# Antibody mutations against an XRE family transcriptional regulator

This site on an XRE family transcriptional regulator mixes opposite charges with nonpolar surface. Glutamate, aspartate, lysine and arginine lie alongside an alanine and a phenylalanine on a mostly helical face. An antibody Fv has to cover the nonpolar groups while leaving each charge with a partner or access to water.

Target sequence: MAITYKPLLKLLVERGMKKMDLRTELSLGPSTIAKFDKGEYVSLEVIEKLCAFFDVQPNDIIEYVKEQEG

Starting Fv: VH: QVQLVQSGAEVKKPGSSVKVSCKASGGSFSDYKISWVRQAPGQGLEWMGGILLKYDIINYAQKFQGRVTITADESTSTAYMELSSLRSEDTAVYYCARHSKRTWGGSGMAIWGQGTMVTVSS VL: DIQMTQSPSTLSASVGDRVTITCRASQSIKNYLAWYQQKPGKAPKLLIYKASNLQSGVPSRFSGSGSGTEFTLTISSLQPDDFATYYCQQSFITRLTFGGGTKVEIK

This is the structural model for those sequences.
């Protein structure tokens, strides 16, 4: 998957939060939290919710990692 | 021109609960965070918690966790704050306030209700 | 939680004075800070958001500055209407907190 959630993980550290706090503070399901760990896709609705919560833009949550052409 | 109108003053006994309402008129309700802030006589402002209904986000100050419940009814554009197990130190004016942006922390609390005096006396 | 410390707690000033109020956060809050004015018996009024942005309808003699852990509210020329209590408030984390307040009194 070319989308990474590393920006979200950095943001959590900056805000003094753990991933489990996303469940309790944003009412995100455990399957959604697991997708951040597994590098799986989440809906744009989840991204919007994170942006609203943290007062940031999508590029502060996700990053597109371009594949190298070999 | 959004207005927040709160329910009237209440006198309560220790150990009881109070539920204060906050009705928004003249504007969008669910897209904006509603916060509850109290102020004891002669004291500063104290944030209790807030709700952003669109995103199902509800958060409480640590001090009130377990005693406060914040809810909202989109169909009536009304938010509620219920504080249980009341003590004399809960005597205060309780305000609801709407943030001016759709984000949790963006723009501060621009629109305030008139305040609801809750007196807890033994 | 993030503690917000305001100084001074009380300030005596005359009309025309330049007034500066300081707010310190226990950790960096970037620019997620608001300032409020409150008069007795009234709800607070938002003055400044995001550290330095003037709320609509607020006189230009009010300004805010700072980032990180230290912030200031400045009134460039104090007017009779400005005698009030001022509060800072952080919104960097979900549990919002206010400073203890600064009462600006007539000298």
């Amino acid at each position: 998957m070319a989308i990474t959630y590393k920006p979200l993980l950095k943001l959590l550290v900056e805000r003094g939060m753990k991933k489990m706090d996303l469940r309790t503070e944003l009412s995100l399901g455990p399957s959604t939290i697991a997708k951040f760990d597994k590098g799986e896709y989440v809906s744009l609705e989840v991204i919007e919710k994170l942006c609203a919560f943290f007062d940031v833009q999508p590029n502060d949550i996700i990053e597109y990692v371009k594949e190298q052409e070999g | 021109q959004v207005q927040l109108v709160q329910s009237g003053a209440e006198v309560k006994k220790p150990g009881s609960s109070v539920k204060v309402s906050c009705k928004a008129s003249g504007g969008s309700f669910s897209d904006y965070k509603i916060s509850w802030v109290r102020q004891a006589p002669g004291q500063g402002l104290e944030w209790m918690g807030g709700i952003l209904l669109k995103y199902d986000i509800i958060n409480y100050a640590q001090k009130f966790q377990g005693r406060v419940t914040i809810t909202a009814d989109e169909s009536t554009s009304t938010a509620y704050m219920e504080l249980s197990s009341l003590r004399s130190e809960d005597t205060a004016v309780y305000y609801c306030a709407r943030h001016s942006k759709r984000t949790w922390g963006g723009s501060g609390m621009a629109i305030w209700g008139q305040g609801t005096m809750v007196t807890v006396s033994s | 939680d993030i503690q917000m410390t305001q100084s001074p707690s009380t300030l005596s000033a005359s009309v025309g004075d330049r007034v500066t109020i300081t707010c310190r956060a226990s950790q960096s809050i970037k620019n997620y800070l608001a300032w409020y004015q409150q008069k007795p018996g009234k709800a607070p009024k938002l003055l400044i958001y995001k550290a330095s942005n003037l709320q609509s309808g607020v006189p230009s003699r009010f300004s805010g500055s700072g980032s990180g852990t230290e912030f200031t509210l400045t009134i460039s020329s104090l007017q009779p209407d400005d005698f009030a209590t001022y509060y800072c408030q952080q919104s960097f984390i979900t549990r919002l907190t206010f400073g203890g307040g600064t009462k600006v009194e007539i000298k």

All structures and binding effects here come from computation, not experiment. Residues are numbered sequentially along each chain, without an antibody numbering scheme.

## Heavy Tyr55→Arg and Asn59→Arg

This mutant is predicted to bind more weakly than the starting design. In CDR-H2, heavy Tyr55 originally lies against target Glu48, Lys49 and Ala52 and hydrogen-bonds to Glu48, while heavy Asn59 hydrogen-bonds to target Glu25. Arginines could in principle pair with those glutamates, but no reliable bound structure emerges.

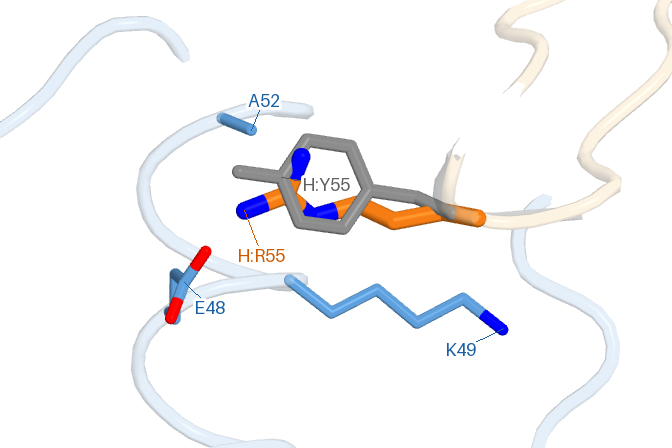
Heavy Tyr55→Arg is overlaid beside target Glu48, Lys49 and Ala52, with the old side chain gray, the new one orange and target residues blue. Throughout, dashed lines are the polar contacts of just the one model drawn; the text follows the consensus of the predictions, so the two can differ.

## Heavy Lys54→His and Asn59→Phe

In the modelled complex, this pair binds less favorably than the starting design. Heavy Lys54 normally forms a salt bridge with target Glu48. The mutant's placement is uncertain, but mostly neutral histidine probably weakens that pairing, and phenylalanine cannot reproduce the hydrogen bond to target Glu25.

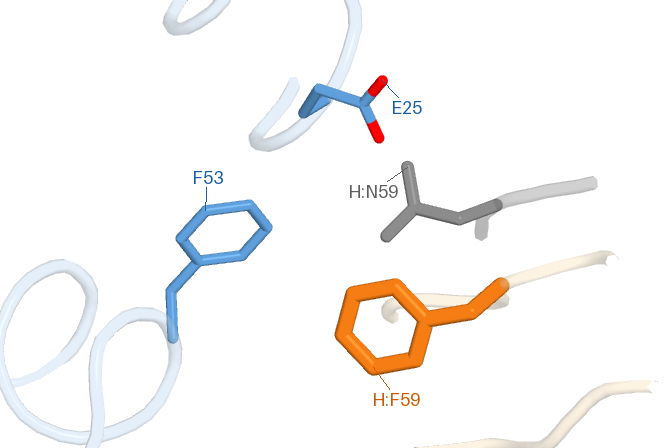
Heavy Asn59→Phe is shown with target Glu25 and Phe53.

## Heavy Trp104→Phe and light Tyr32→Asp

With these mutations, the antibody is predicted to bind about as before, and neither is kept. In CDR-H3, heavy Phe104 preserves tryptophan's backbone hydrogen bond with target Ala52 and its packing against Phe53. In CDR-L1, light Asp32 loses tyrosine's packing and hydrogen bond at target Asp55. Two new contacts may compensate: a salt bridge from heavy Lys101 to target Asp55, and a backbone hydrogen bond between heavy Gly105 and target Phe53.

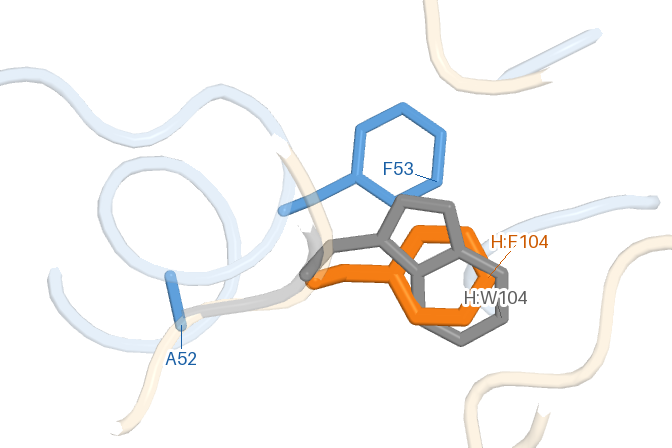
Heavy Trp104→Phe is shown with target Ala52 and Phe53.

## Heavy Ile57→Glu and Gly105→Leu, light Tyr32→Thr and Thr94→Phe

This mutant is expected to bind far more weakly than the starting design. Originally, heavy Ile57 rests against target Lys49 and Phe53, and light Thr94 also meets that ring. Charge or crowding beside the ring may be costly, but four changes and no dependable structure leave the cause open.

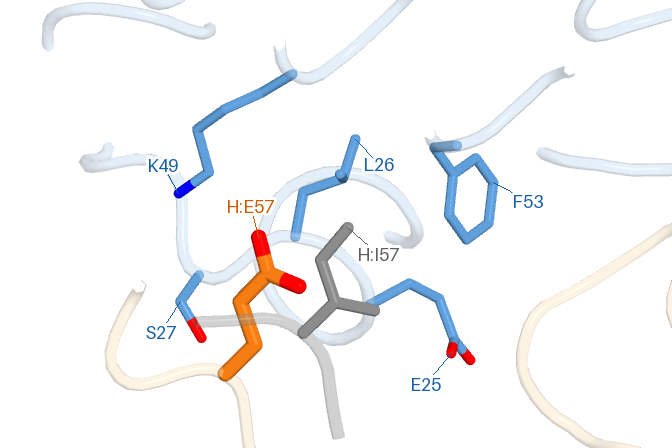
Heavy Ile57→Glu is shown with target Glu25, Leu26, Ser27, Lys49 and Phe53.

## Heavy Tyr55→Phe and light Lys30→Arg

In the modelled complex, this mutant binds about as favorably as the starting design, which stays in place. Heavy Phe55 retains the packing against target Glu48, Lys49 and Ala52 without tyrosine's hydrogen bonds, suggesting that the ring matters more than the hydroxyl. Light Arg30 keeps lysine's salt bridge to target Glu14 but sits near the like charge of target Arg15.

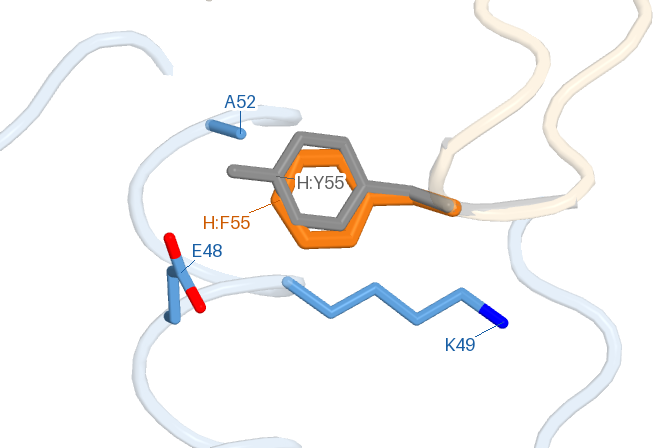
Heavy Tyr55→Phe is shown with target Glu48, Lys49 and Ala52.

## Heavy Gly106→Glu and light Lys30→Ser

Once these mutations are made, predicted binding is looser than at the start. Heavy Gly106 only grazes target Asp55, so a glutamate there may be repelled, while serine cannot supply the salt bridge to target Glu14. Both explanations are inferences, since the mutant cannot be placed reliably.

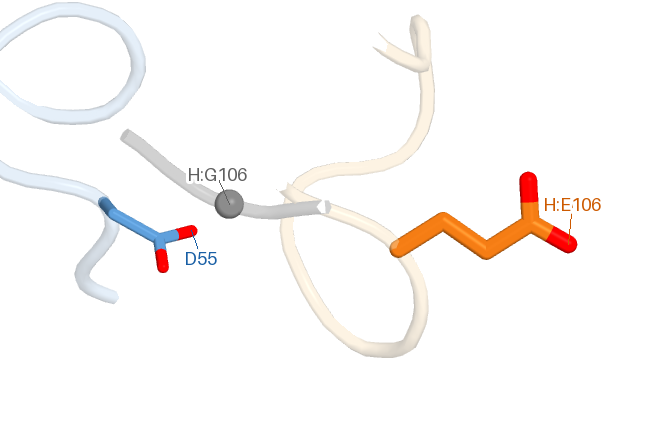
Heavy Gly106→Glu is overlaid beside target Asp55.

## Heavy Tyr55→Arg and light Tyr32→Trp

This pair is expected to bind much more weakly than the starting design. Both tyrosines combine packing with hydrogen bonding, the heavy one at target Glu48 and the light one at target Asp55. Arginine lacks the ring and tryptophan may fit poorly, although no trustworthy structure shows either effect.

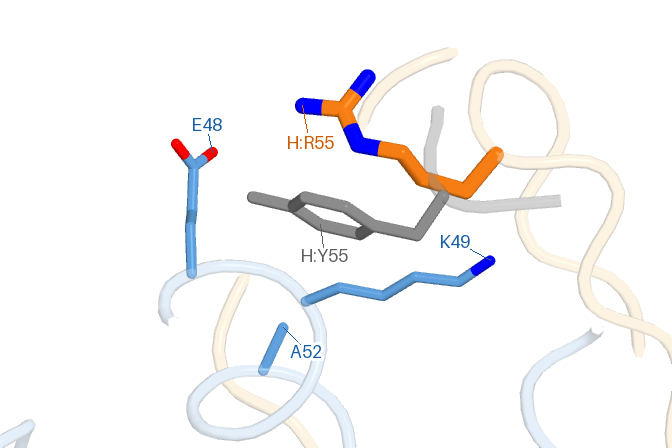
Heavy Tyr55→Arg is overlaid beside target Glu48, Lys49 and Ala52.

## Heavy Ile57→Asp and Arg102→His

As modelled, this mutant binds far less favorably than the starting design. Its bound arrangement is unresolved. Heavy Arg102 originally just brushes target Ala52, so the likelier cost is replacing heavy Ile57 with another acid beside target Phe53, though the mutations are not separated.

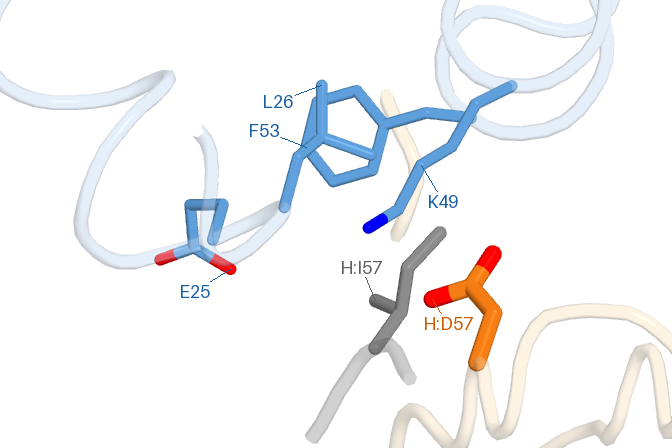
Heavy Ile57→Asp is shown with target Glu25, Leu26, Lys49 and Phe53.

## Heavy Ile58→Lys and light Phe92→Gln

With this pair, the antibody is expected to bind much more loosely than at the start. Heavy Ile58 scarcely reaches target Glu25, whereas light Phe92 in CDR-L3 lies against target Glu14 and Arg15. Glutamine may cover those side chains less well than an aromatic ring, but the mutant yields no reliable structure.

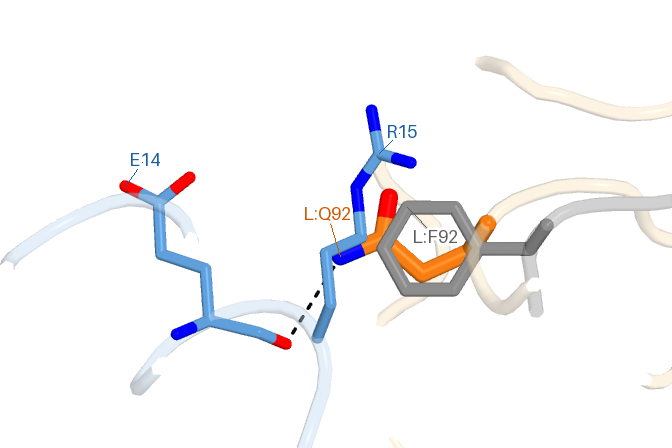
Light Phe92→Gln is shown with target Glu14 and Arg15.

## Heavy Arg102→Asn and Trp104→Glu

This mutant is predicted to bind more strongly than the starting design, and it becomes the best design so far. Heavy Asn102 only grazes target Gln57, and heavy Glu104 gives up tryptophan's contacts with target Ala52 and Phe53. Heavy Thr103 also loses its hold on target Asp55, while light Tyr32 gains packing against target Arg15. These changes, mostly losses, do not explain the improvement.

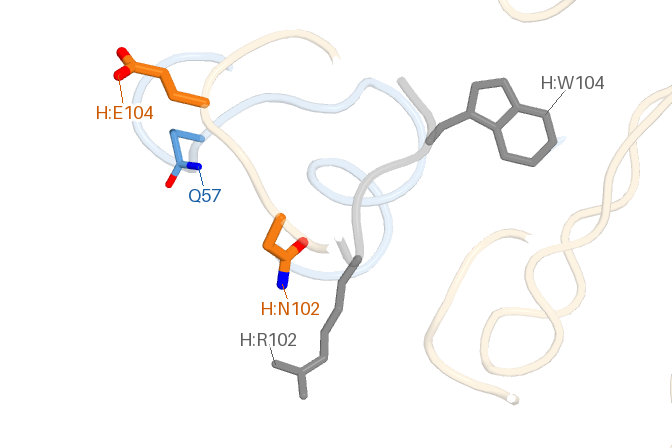
Heavy Arg102→Asn and Trp104→Glu are overlaid with target Gln57 in view.

## Heavy Asn59→Gln and Ser107→Asn, light Phe92→Tyr and Ile93→Pro

In the modelled complex, this mutant binds less favorably than the best design so far. The antibody shifts: heavy Gln59 hydrogen-bonds to the backbone of target Phe53 instead of Glu25, and heavy Asn107 loses serine's backbone hydrogen bond to target Asp55. Light Tyr92 and Pro93 meet target Leu11, light Lys30 trades target Glu14 for Asp60, and light residues 32 and 92 let go of target Arg15. The new contacts apparently do not repay the losses.

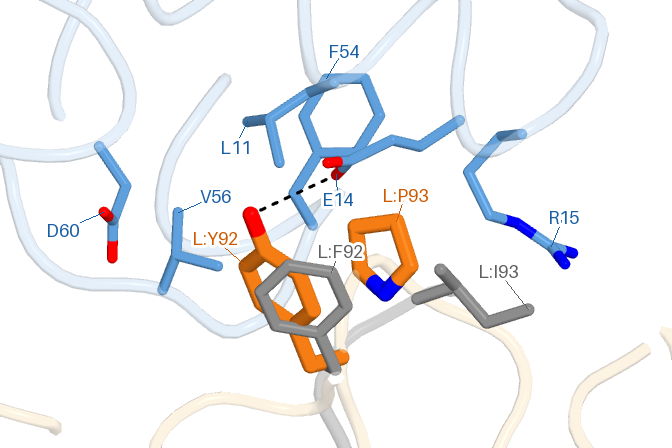
Light Phe92→Tyr and Ile93→Pro are overlaid beside target Leu11, Glu14, Arg15, Phe54, Val56 and Asp60.

## Heavy Lys33→Arg and Leu52→Phe

With these mutations, predicted binding is tighter than in the best design so far, and both are carried forward. In CDR-H1, heavy Arg33 hydrogen-bonds to the backbone of target Ala52, where lysine has no lasting contact. Heavy Phe52 packs against the same alanine, which leucine hardly reaches. Alanine's small side chain plausibly leaves room for both larger residues, though their separate contributions are unknown.

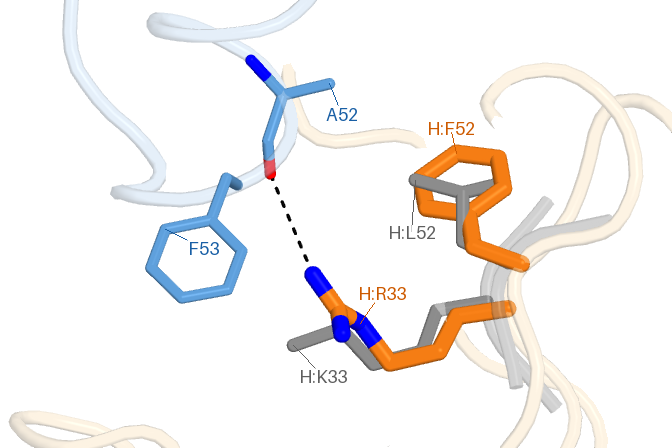
Heavy Lys33→Arg and Leu52→Phe are shown with target Ala52 and Phe53.

## Heavy Leu53→Ser, Asn59→Ser and Ser100→Arg, light Thr94→Ala

This mutant is expected to bind more strongly than the best design so far, and all four mutations are kept. Heavy positions 53 and 100 have no persistent target contact before or after. Heavy Ser59 gives up the hydrogen bond to target Glu25, while light Ala94 still meets target Phe53. Heavy Asn102 gains a hydrogen bond to the backbone of target Ala52, and heavy Asp56 loses one to target Ser27. Smaller side chains may let the loops settle, but the contacts offer no clear explanation.

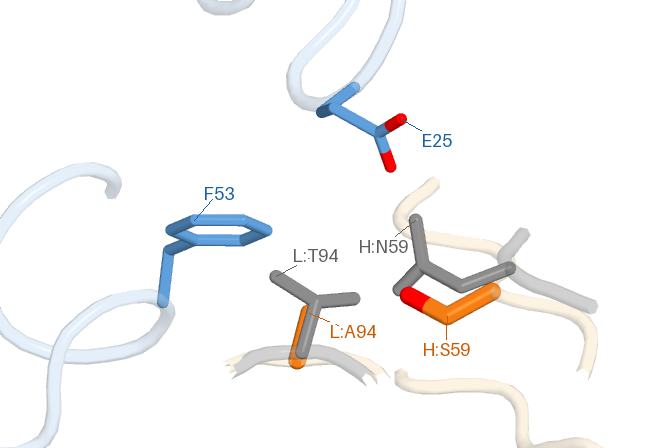
Light Thr94→Ala and heavy Asn59→Ser are shown with target Glu25 and Phe53.

## Light Lys30→Tyr and Tyr32→Thr

In the computed complex, this pair binds far less favorably than the best design so far. Light Tyr30 merely brushes target Glu14, so the salt bridge disappears. Light Thr32, probably too short, loses the hydrogen bonds to target Arg15 and the Asp55 backbone, along with the packing against Asp55.

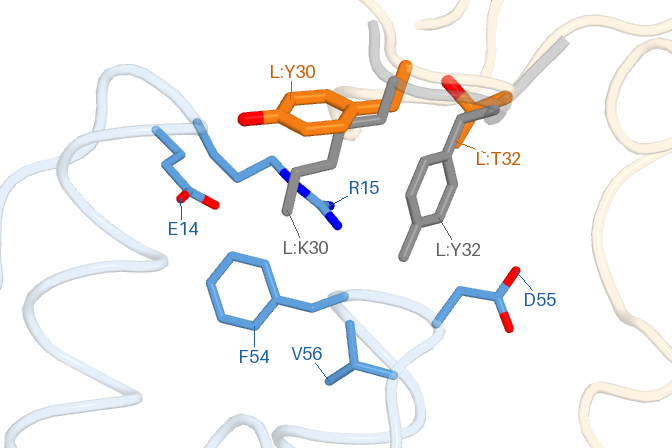
Light Tyr32→Thr and Lys30→Tyr are shown with target Glu14, Arg15, Phe54, Asp55 and Val56.

## Heavy Lys54→Asn and Tyr55→Asp

Once these mutations are made, computed binding is much looser than in the best design so far. They remove the charge that pairs with target Glu48 and replace the adjacent ring with an acid. Repulsion and lost packing are plausible, although the bound structure is uncertain.

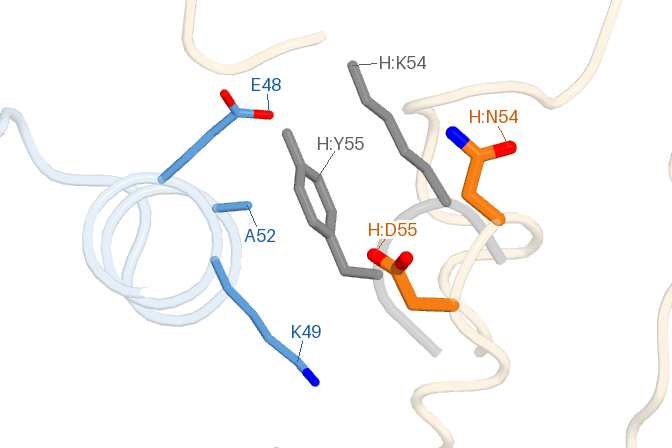
Heavy Tyr55→Asp and Lys54→Asn are overlaid beside target Glu48, Lys49 and Ala52.

## Heavy Ile57→Leu, Asn102→Leu and Ser107→Arg, light Tyr32→Asp

This mutant is predicted to bind far more weakly than the best design so far. Heavy Leu57 adds packing against target Leu26 and Ala52, and heavy Arg107 hydrogen-bonds to the backbone of target Phe53. However, heavy Leu102 loses the hydrogen bond to target Ala52, and light Asp32 loses those to target Arg15 and Asp55. These losses may outweigh the gains, though light Tyr32→Asp is tolerated in the earlier mutant where heavy Lys101 reaches target Asp55.

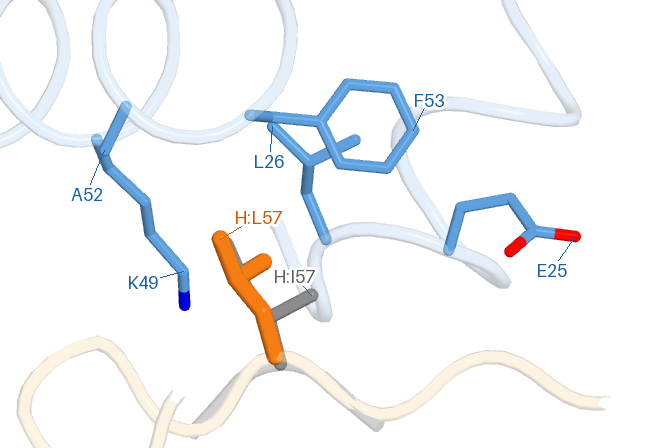
Heavy Ile57→Leu is shown with target Glu25, Leu26, Lys49, Ala52 and Phe53.

## The combined mutations and what the target favors

The best design overall carries heavy Lys33→Arg, Leu52→Phe, Leu53→Ser, Asn59→Ser, Ser100→Arg, Arg102→Asn and Trp104→Glu, plus light Thr94→Ala. It is predicted to bind far better than the start, with moderate confidence in the modelled interface.

Final Fv: VH: QVQLVQSGAEVKKPGSSVKVSCKASGGSFSDYRISWVRQAPGQGLEWMGGIFSKYDIISYAQKFQGRVTITADESTSTAYMELSSLRSEDTAVYYCARHRKNTEGGSGMAIWGQGTMVTVSS VL: DIQMTQSPSTLSASVGDRVTITCRASQSIKNYLAWYQQKPGKAPKLLIYKASNLQSGVPSRFSGSGSGTEFTLTISSLQPDDFATYYCQQSFIARLTFGGGTKVEIK

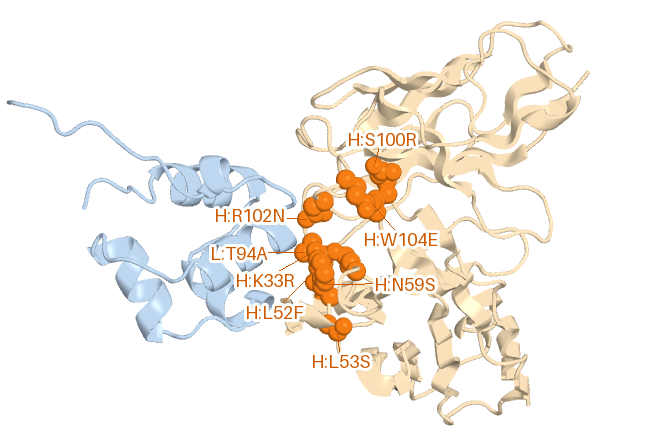
The final complex shows the target in pale blue, the antibody in pale orange and side chains that differ from the start as orange spheres.

Every mutant combines mutations, so preferences at single positions are inferred. Along the target helix from Glu48 to Phe53, the predictions favor a positive charge at heavy 54, aromatic rings at heavy 52 and 55, and nonpolar isoleucine at heavy 57. They also favor hydrogen-bond donors at heavy 33 and 102 for the backbone of target Ala52, and small residues at heavy 59 and light 94.

Around target Glu14, Arg15 and Asp55, the favored design has positive charges at light 30 and 50, tyrosine at light 32, and nonpolar packing from light Phe92 and Ile93. The predictions argue against charged residues at heavy 55, acids at heavy 57, larger side chains at heavy 59, and removing the salt bridges or light Tyr32's contacts without a replacement.